The target is a four-helix bundle protein from the Patescibacteria group.

Target sequence: MIWFKFYQIIPKAHRHTLGQQIDTLWIELIKTLATATFLQRQEKLPYVRLAIQKVDTLKVLLMILWEAGSLQNEQYISLSIPIEEIGKNLGGWSGQLEKQNSPTSPNGKAGKK

Starting binder: PRRRRRRLREERRRLRREMIREARRILREVEEVMEEFERSPDGGDDDSHFFRKILEAILRFFRLVIELFGKKEEEREQ

Predicted starting complex, target first:
Amino acid sequence: MIWFKFYQIIPKAHRHTLGQQIDTLWIELIKTLATATFLQRQEKLPYVRLAIQKVDTLKVLLMILWEAGSLQNEQYISLSIPIEEIGKNLGGWSGQLEKQNSPTSPNGKAGKK
Amino acid sequence: PRRRRRRLREERRRLRREMIREARRILREVEEVMEEFERSPDGGDDDSHFFRKILEAILRFFRLVIELFGKKEEEREQ
Repeated sequence: MIWFKFYQIIPKAHRHTLGQQIDTLWIELIKTLATATFLQRQEKLPYVRLAIQKVDTLKVLLMILWEAGSLQNEQYISLSIPIEEIGKNLGGWSGQLEKQNSPTSPNGKAGKK
Repeated sequence: PRRRRRRLREERRRLRREMIREARRILREVEEVMEEFERSPDGGDDDSHFFRKILEAILRFFRLVIELFGKKEEEREQ
């Protein structure tokens, strides 16, 4: 919450930089998802979890744009819908991968050959 | 005052055009990823369904960005 209030004192040039950060984060998200499709199932879960974190960051950055007046209320609401869809499907995907990858899923292969 | 307002409006419009250009670039990247995915054999039905739904939602997001900032913003400025 405190970090959102600092946006109001940021110069106009930094608003443009925030937009570039959002675009970069989208590209990173898309690359993370594409990488997950090529990995073996046991290796997908960390990338799907990383994608969830990137979506959560995007939600925060979008909210900052809205607080700053760069997004109107209707625009913010409309853009939030597909972002929520992304988050919901990522959550479902991660949950399914957790079930498929291991019933007990310990990280260390302790004592295995 | 009138000259300064016009310059601020033009600068805002330039920045918005840059935003839309970047949104179109990202949209093209997503479309390319979807084409590659459709060419590649699926690793599993469940993974394919989640991945497709996520990409479709990403496409919807950027189509909305282009529509909302390119057209409706100009109408409000009128």

All structures and changes in binding described here are computed predictions, not laboratory measurements.

## Round 1: Asp46 and Lys72

The binder's second helix takes phenylalanine in place of Asp46 and methionine in place of Lys72, and the design ranks higher than the start. Asp46 hydrogen-bonds to target Gln96, whereas the ring spreads across target Arg41, Trp93, Gln96, Leu97 and Gln100. Met72 only grazes the target, so the broader packing at 46 is the likelier cause, though the two are not separated. Both mutations carry forward in the new incumbent.

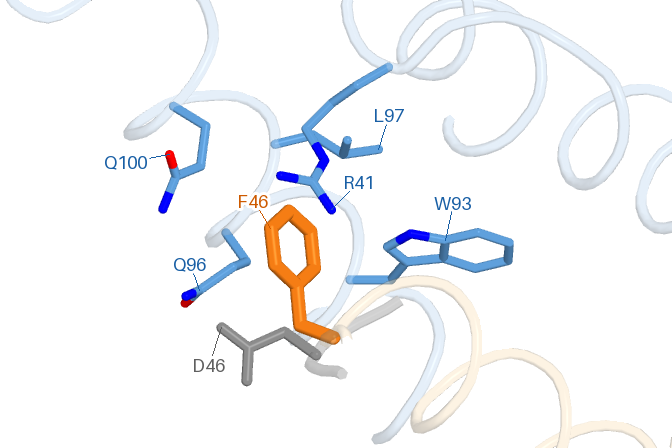
Phenylalanine (orange) in place of Asp46 (gray), with target Arg41, Trp93, Gln96, Leu97 and Gln100 in blue. Throughout, dashed lines are the polar contacts of just the one model drawn; only those that persist from model to model count as bonds in the text.

## Round 2: Phe51 and Phe62

With methionine in place of Phe51 and isoleucine in place of Phe62, both in the second helix, the modelled interaction gets weaker. Met51 still meets target Leu33, Thr37 and Trp93, but Ile62 loses the contact with target Trp26. Either ring may supply a fit that an aliphatic chain cannot match. The incumbent stays.

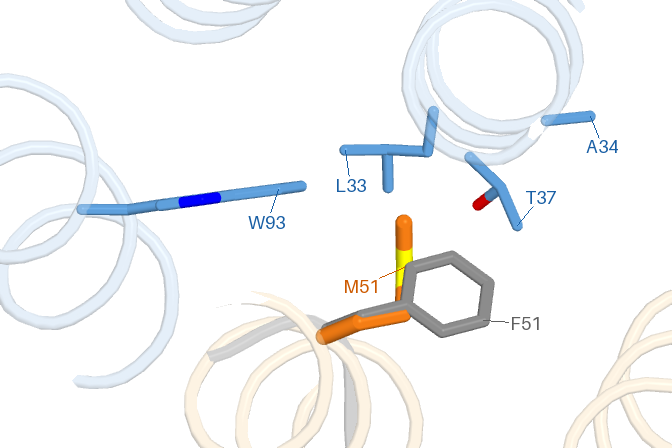
Methionine in place of Phe51, with target Leu33, Thr37 and Trp93.

## Round 3: Leu15 and Phe51

Glutamine in place of Leu15, in the first helix, and tryptophan in place of Phe51 score far below the incumbent. Position 15 has no stable contact either way. Trp51 keeps target Trp93 but loses Leu33 and Thr37, and the binder shifts, suggesting that the indole is too large for this site.

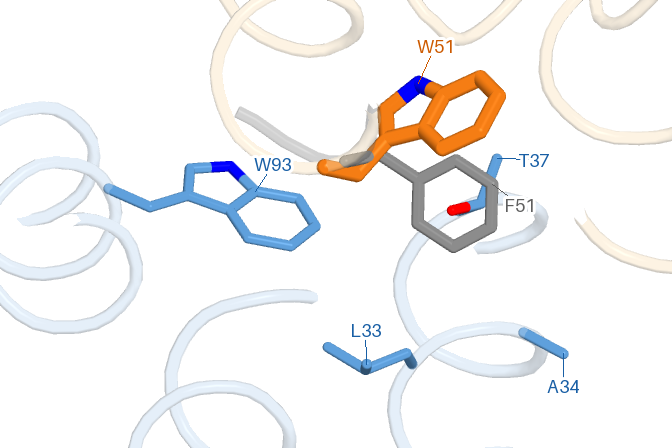
Tryptophan in place of Phe51, with target Leu33, Thr37 and Trp93.

## Round 4: Ile26 and Ser40

Arginine in place of both Ile26, in the first helix, and Ser40, in the loop, is expected to enhance affinity. Arg26 preserves the packing against target Ile27 and adds a salt bridge to target Asp23, which may also ease repulsion from the binder's nearby Glu22. Unlike the serine, Arg40 reaches the target, hydrogen-bonding to the Thr37 backbone and lying against Phe38. Either could account for the gain, and both are kept.

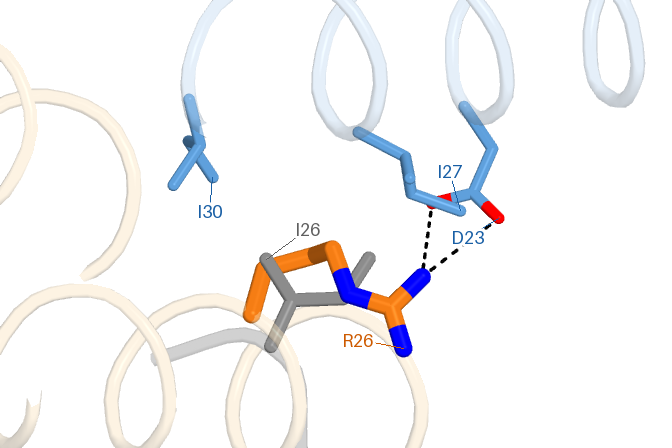
Arginine in place of Ile26, with target Asp23, Ile27 and Ile30.

## Round 5: Leu8 and Phe62

Isoleucine in place of Leu8, in the first helix, together with histidine in place of Phe62, scores above the incumbent. Position 8 stays off the interface, and His62 rests against target Trp26 as the phenylalanine does. Elsewhere, binder Arg12 and Glu18 gain hydrogen bonds to the target's Gly69 backbone and Thr17, respectively. The mutated residues' own contacts do not explain the gain, but this design becomes the incumbent.

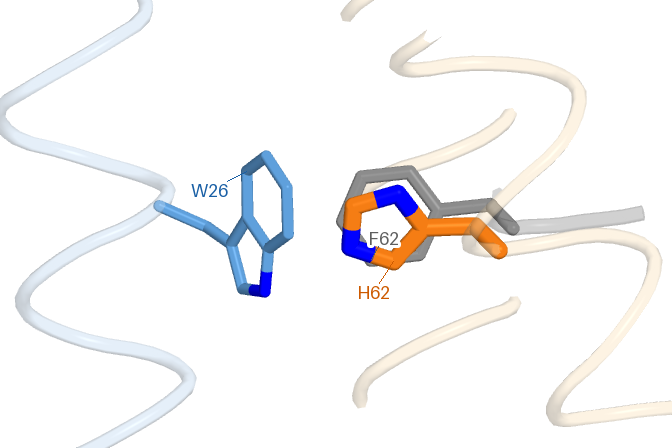
Histidine in place of Phe62, with target Trp26.

## Round 6: Arg12 and Arg16

The first helix receives leucine in place of Arg12 and phenylalanine in place of Arg16, and the design ranks lower. Leucine cannot make Arg12's hydrogen bonds to the backbone of target Ala68 and Gly69, while Phe16, at a previously unengaged position, merely brushes target Ser70. Leaving a large hydrophobic ring with so little to cover may be part of the cost.

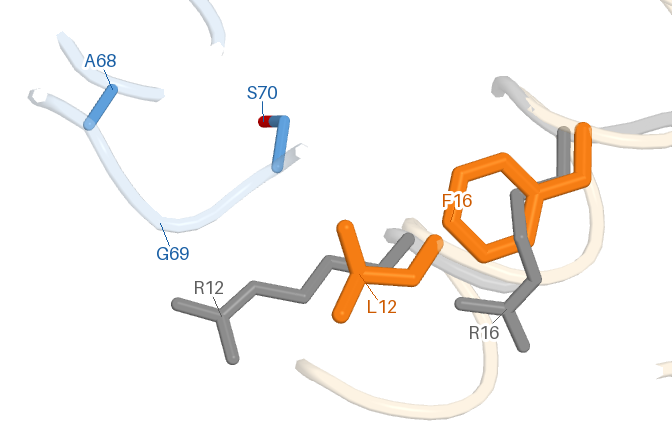
Leucine in place of Arg12 and phenylalanine in place of Arg16, with target Ala68, Gly69 and Ser70.

## Round 7: Leu15 and Leu68

Glutamate in place of Leu15 and isoleucine in place of Leu68, late in the second helix, leave predicted affinity about the same. Glu15 turns a glancing contact with target Ser70 into a hydrogen bond, and Ile68 still lies against target Gln75 and Leu79. Binder Val65 and Phe69 lose some packing, so gains and losses may cancel. Neither mutation is kept.

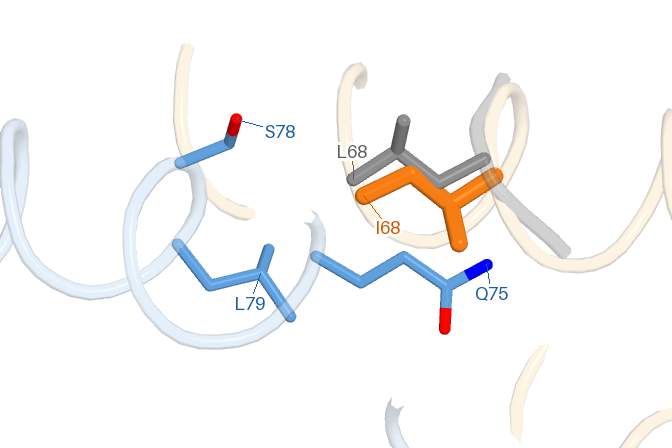
Isoleucine in place of Leu68, with target Gln75, Ser78 and Leu79.

## Round 8: Lys53 and Leu64

With arginine in place of Lys53 and phenylalanine in place of Leu64, both in the second helix, the modelled interaction gets much weaker. Arg53 hydrogen-bonds to target Asn89, which the lysine hardly reaches. Phe64 keeps target Ser78 but trades Leu79 for Pro82. The ring may fit poorly here, although the contacts do not account for so large a drop.

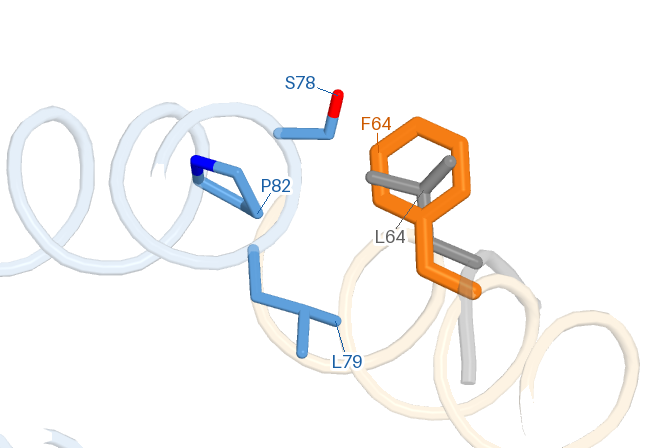
Phenylalanine in place of Leu64, with target Ser78, Leu79 and Pro82.

## Round 9: Ala57 and Phe69

Valine in place of Ala57 and histidine in place of Phe69, again in the second helix, are expected to reduce affinity sharply. Val57 adds target Pro82 to alanine's contacts with Glu85 and Ile86, but His69 gives up the packing against target Leu71 and Gln75. That loss could matter, as could putting a β-branched residue, less suited to a helix, at a close contact.

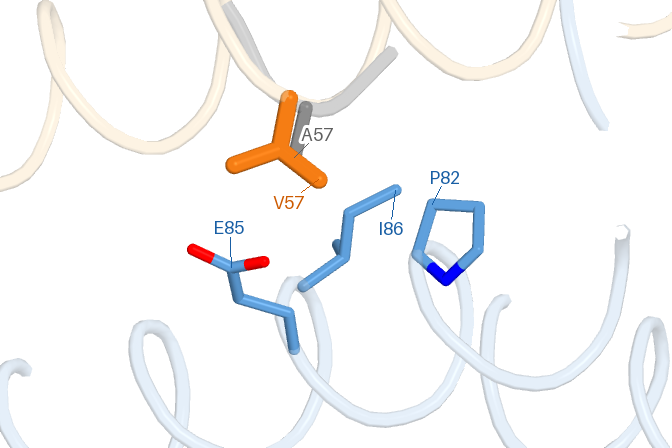
Valine in place of Ala57, with target Pro82, Glu85 and Ile86.

## Round 10: Val30 and Phe61

Isoleucine in place of Val30, in the first helix, and leucine in place of Phe61, in the second, rank far lower. Position 30 touches target Ile30 either way. Phe61 sits among target Trp26, Leu62, Leu79, Pro82 and Ile83, and leucine no longer reaches Leu62. An underfilled hydrophobic pocket is a plausible cause, though the added bulk at 30 cannot be excluded.

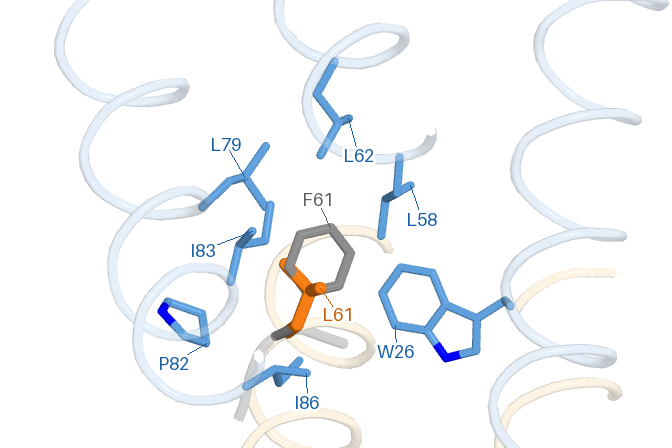
Leucine in place of Phe61, with target Trp26, Leu62, Leu79, Pro82 and Ile83.

## Round 11: Glu18 and Asp45

A design with leucine in place of Glu18, in the first helix, and glutamine in place of Asp45, in the loop, scores below the incumbent. Leu18 forfeits hydrogen bonds to target Thr17 and Gln20. Neutral Gln45 loses the salt bridge to target Arg41, and the binder's neighbouring Phe46 slips off target Trp93 and Leu97. Asp45 may therefore help seat this end of the second helix.

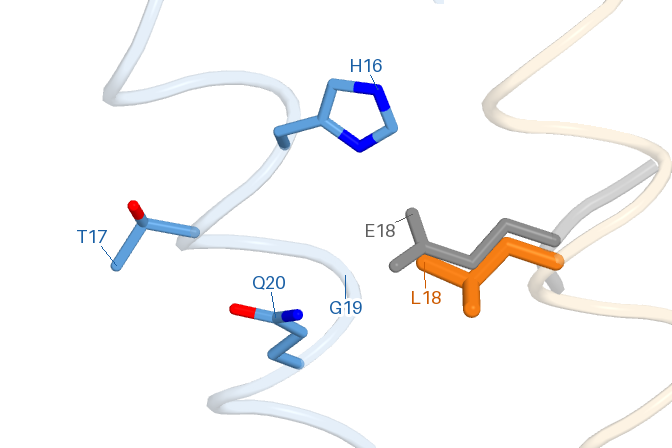
Leucine in place of Glu18, with target His16, Thr17 and Gln20.

## Round 12: Arg12 and Phe50

Leucine in place of Arg12, now with aspartate in place of Phe50 in the second helix, is expected to reduce affinity. Leu12 exchanges the backbone hydrogen bonds for contact with target Ser70. Phe50 covers target Asn89, Gly92, Trp93 and Gln96, a surface that aspartate scarcely touches. A carboxylate is probably costly to desolvate beside that tryptophan.

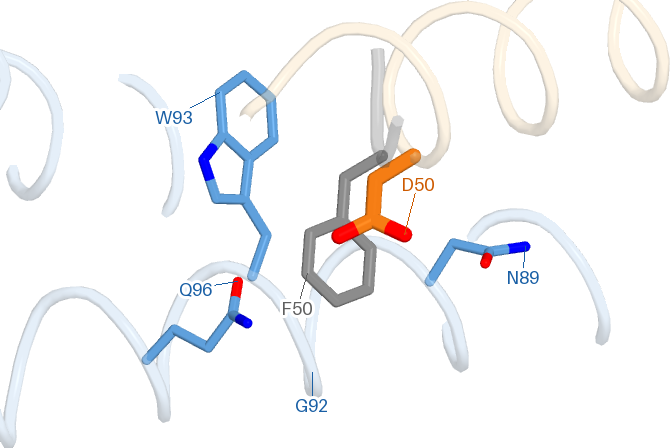
Aspartate in place of Phe50, with target Asn89, Gly92, Trp93 and Gln96.

## Round 13: Arg26 and Ala57

The design with alanine in place of Arg26 and valine in place of Ala57 ranks lower. Ala26 loses the salt bridge to target Asp23 and most of the packing along Trp26 and Ile27, while Val57 again picks up target Pro82. Losing the arginine is a reasonable explanation, but valine also features in round 9's drop and may contribute.

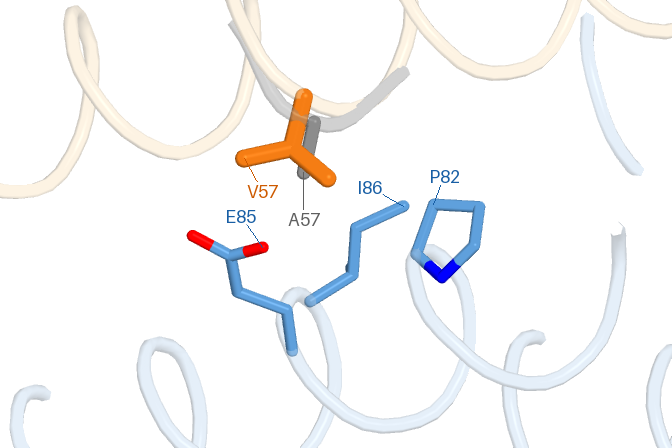
Valine in place of Ala57, with target Pro82, Glu85 and Ile86.

## Round 14: Val30 and Phe50

Alanine in place of both Val30 and Phe50 scores about level with the incumbent, which stays. Ala30 only skims target Ile30, and Ala50 retains just target Trp93. Binder Ile58 gains packing against target Leu29 and Ile30, and binder Arg25 pairs with target Asp23, perhaps compensating. The ring at 50 looks dispensable here, suggesting that round 12 reflects aspartate's chemistry more than lost bulk.

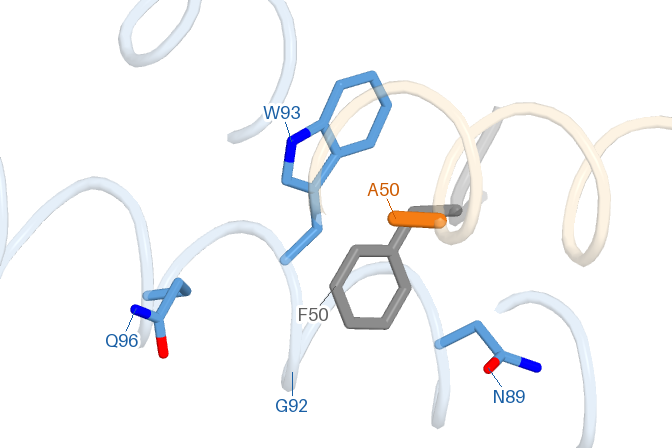
Alanine in place of Phe50, with target Asn89, Gly92, Trp93 and Gln96.

## Round 15: Arg40 and Arg60

Methionine in place of Arg40, in the loop, and lysine in place of Arg60, in the second helix, make the modelled interaction much weaker. In the incumbent, Arg40 only grazes target Thr37 and Phe38, and methionine loses even that. Lys60 turns a marginal contact with target Glu85 into a salt bridge. These small changes leave the large drop unexplained.

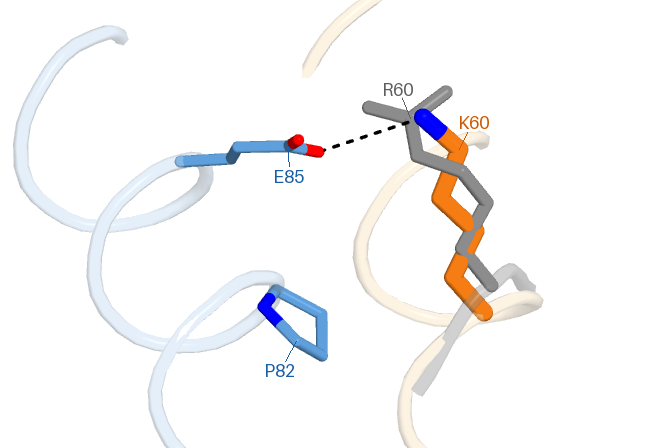
Lysine in place of Arg60, with target Pro82 and Glu85.

## Round 16: Arg12 and Phe61

With leucine in place of Arg12 and tyrosine in place of Phe61, the ranking is essentially unchanged, and the incumbent stays. Leu12 again meets target Ser70, so arginine's hydrogen bonds appear optional. Tyr61 keeps target Trp26, Leu79, Pro82 and Ile83 but loses Leu62, just as leucine does in round 10. Aromatic size and shape thus seem more important than that particular contact.

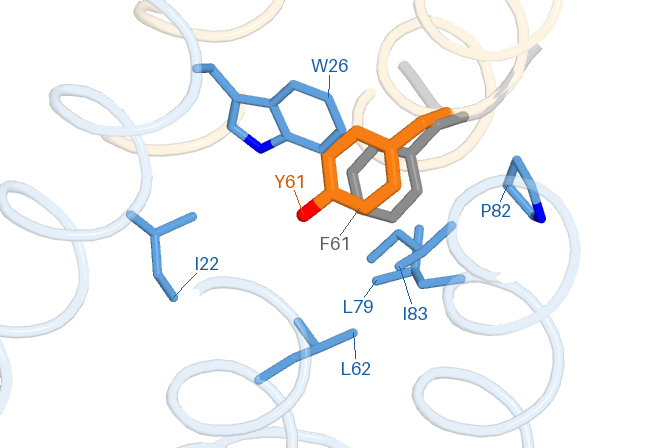
Tyrosine in place of Phe61, with target Trp26, Leu62, Leu79, Pro82 and Ile83.

## Round 17: Arg26 and Lys71

Leucine in place of Arg26 and glycine in place of Lys71, late in the second helix, score far below the incumbent. Leu26 preserves packing against target Trp26 and Ile27 but cannot pair with Asp23. Position 71 has no lasting target contact before or after, yet glycine may loosen the helix and compound the loss of the salt bridge.

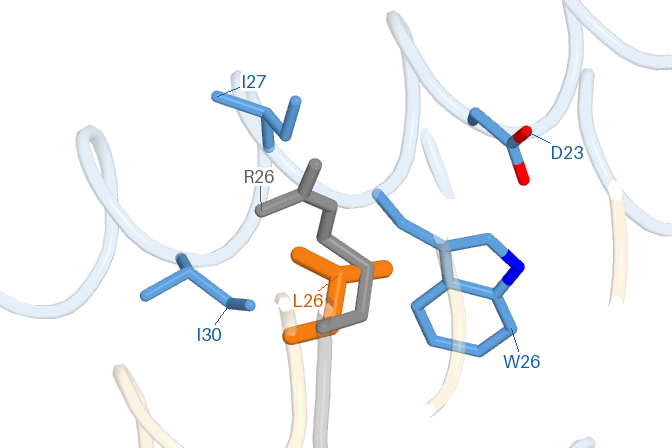
Leucine in place of Arg26, with target Asp23, Trp26 and Ile27.

## Round 18: Glu18 and Leu64

Aspartate in place of Glu18 and glutamate in place of Leu64 are expected to leave affinity much as it is, and neither is kept. The shorter Asp18 loses the hydrogen bonds to target Thr17 and Gln20, which suggests that they matter little and points toward Asp45 in round 11. Glu64 keeps leucine's contacts with target Ser78 and Leu79, presumably through its methylene groups.

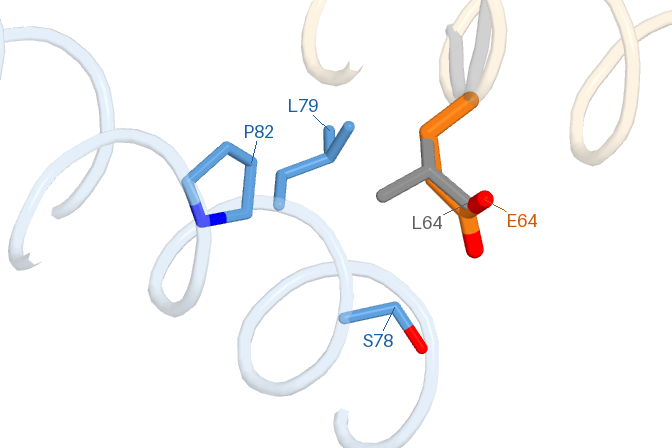
Glutamate in place of Leu64, with target Ser78, Leu79 and Pro82.

## What the predictions favor

The best design is that of round 5, which ranks far higher than the start and has a confidently predicted interface. Its mutations are Ile8, Arg26, Arg40, Phe46, His62 and Met72.

Final binder: PRRRRRRIREERRRLRREMIREARRRLREVEEVMEEFERRPDGGDFDSHFFRKILEAILRFHRLVIELFGKMEEEREQ

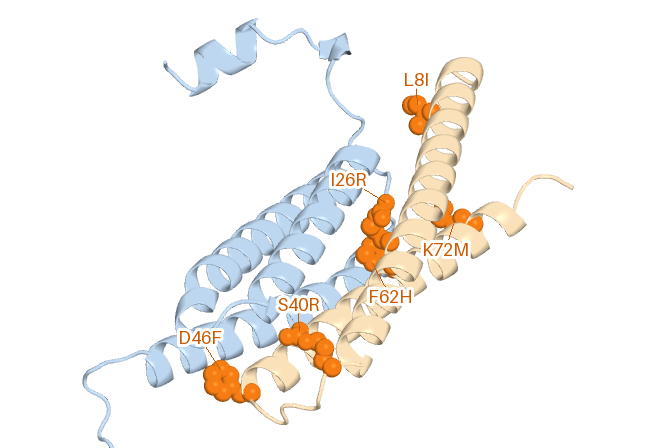
The final complex, with the target pale blue, the binder pale orange and the side chains that differ from the start as orange spheres.

The predictions favor a hydrophobic face on the binder's second helix: Phe46 and Phe51 around target Trp93, Ile54 and Ile58 along the middle, phenylalanine or tyrosine at 61 between target Trp26 and Leu79, and Phe69 against target Leu71 and Gln75. They also favor a small alanine at 57 and a ring, such as histidine, at 62. Around this core, the preferred designs match charges, pairing binder Arg26 with target Asp23 and binder Asp45 and Asp47 with target Arg41. Binder Arg40 and Arg60 seem worth keeping, for unclear reasons.

Binder positions 12, 15, 18, 30, 50, 64 and 68 each tolerate some substitution. Because the mutations come in pairs, individual blame remains an inference, but the predictions argue against tryptophan or methionine at 51, leucine at 61, aspartate at 50, valine at 57, phenylalanine at 64, histidine at 69, an uncharged residue at 26 or 45, and glycine within the helix at 71.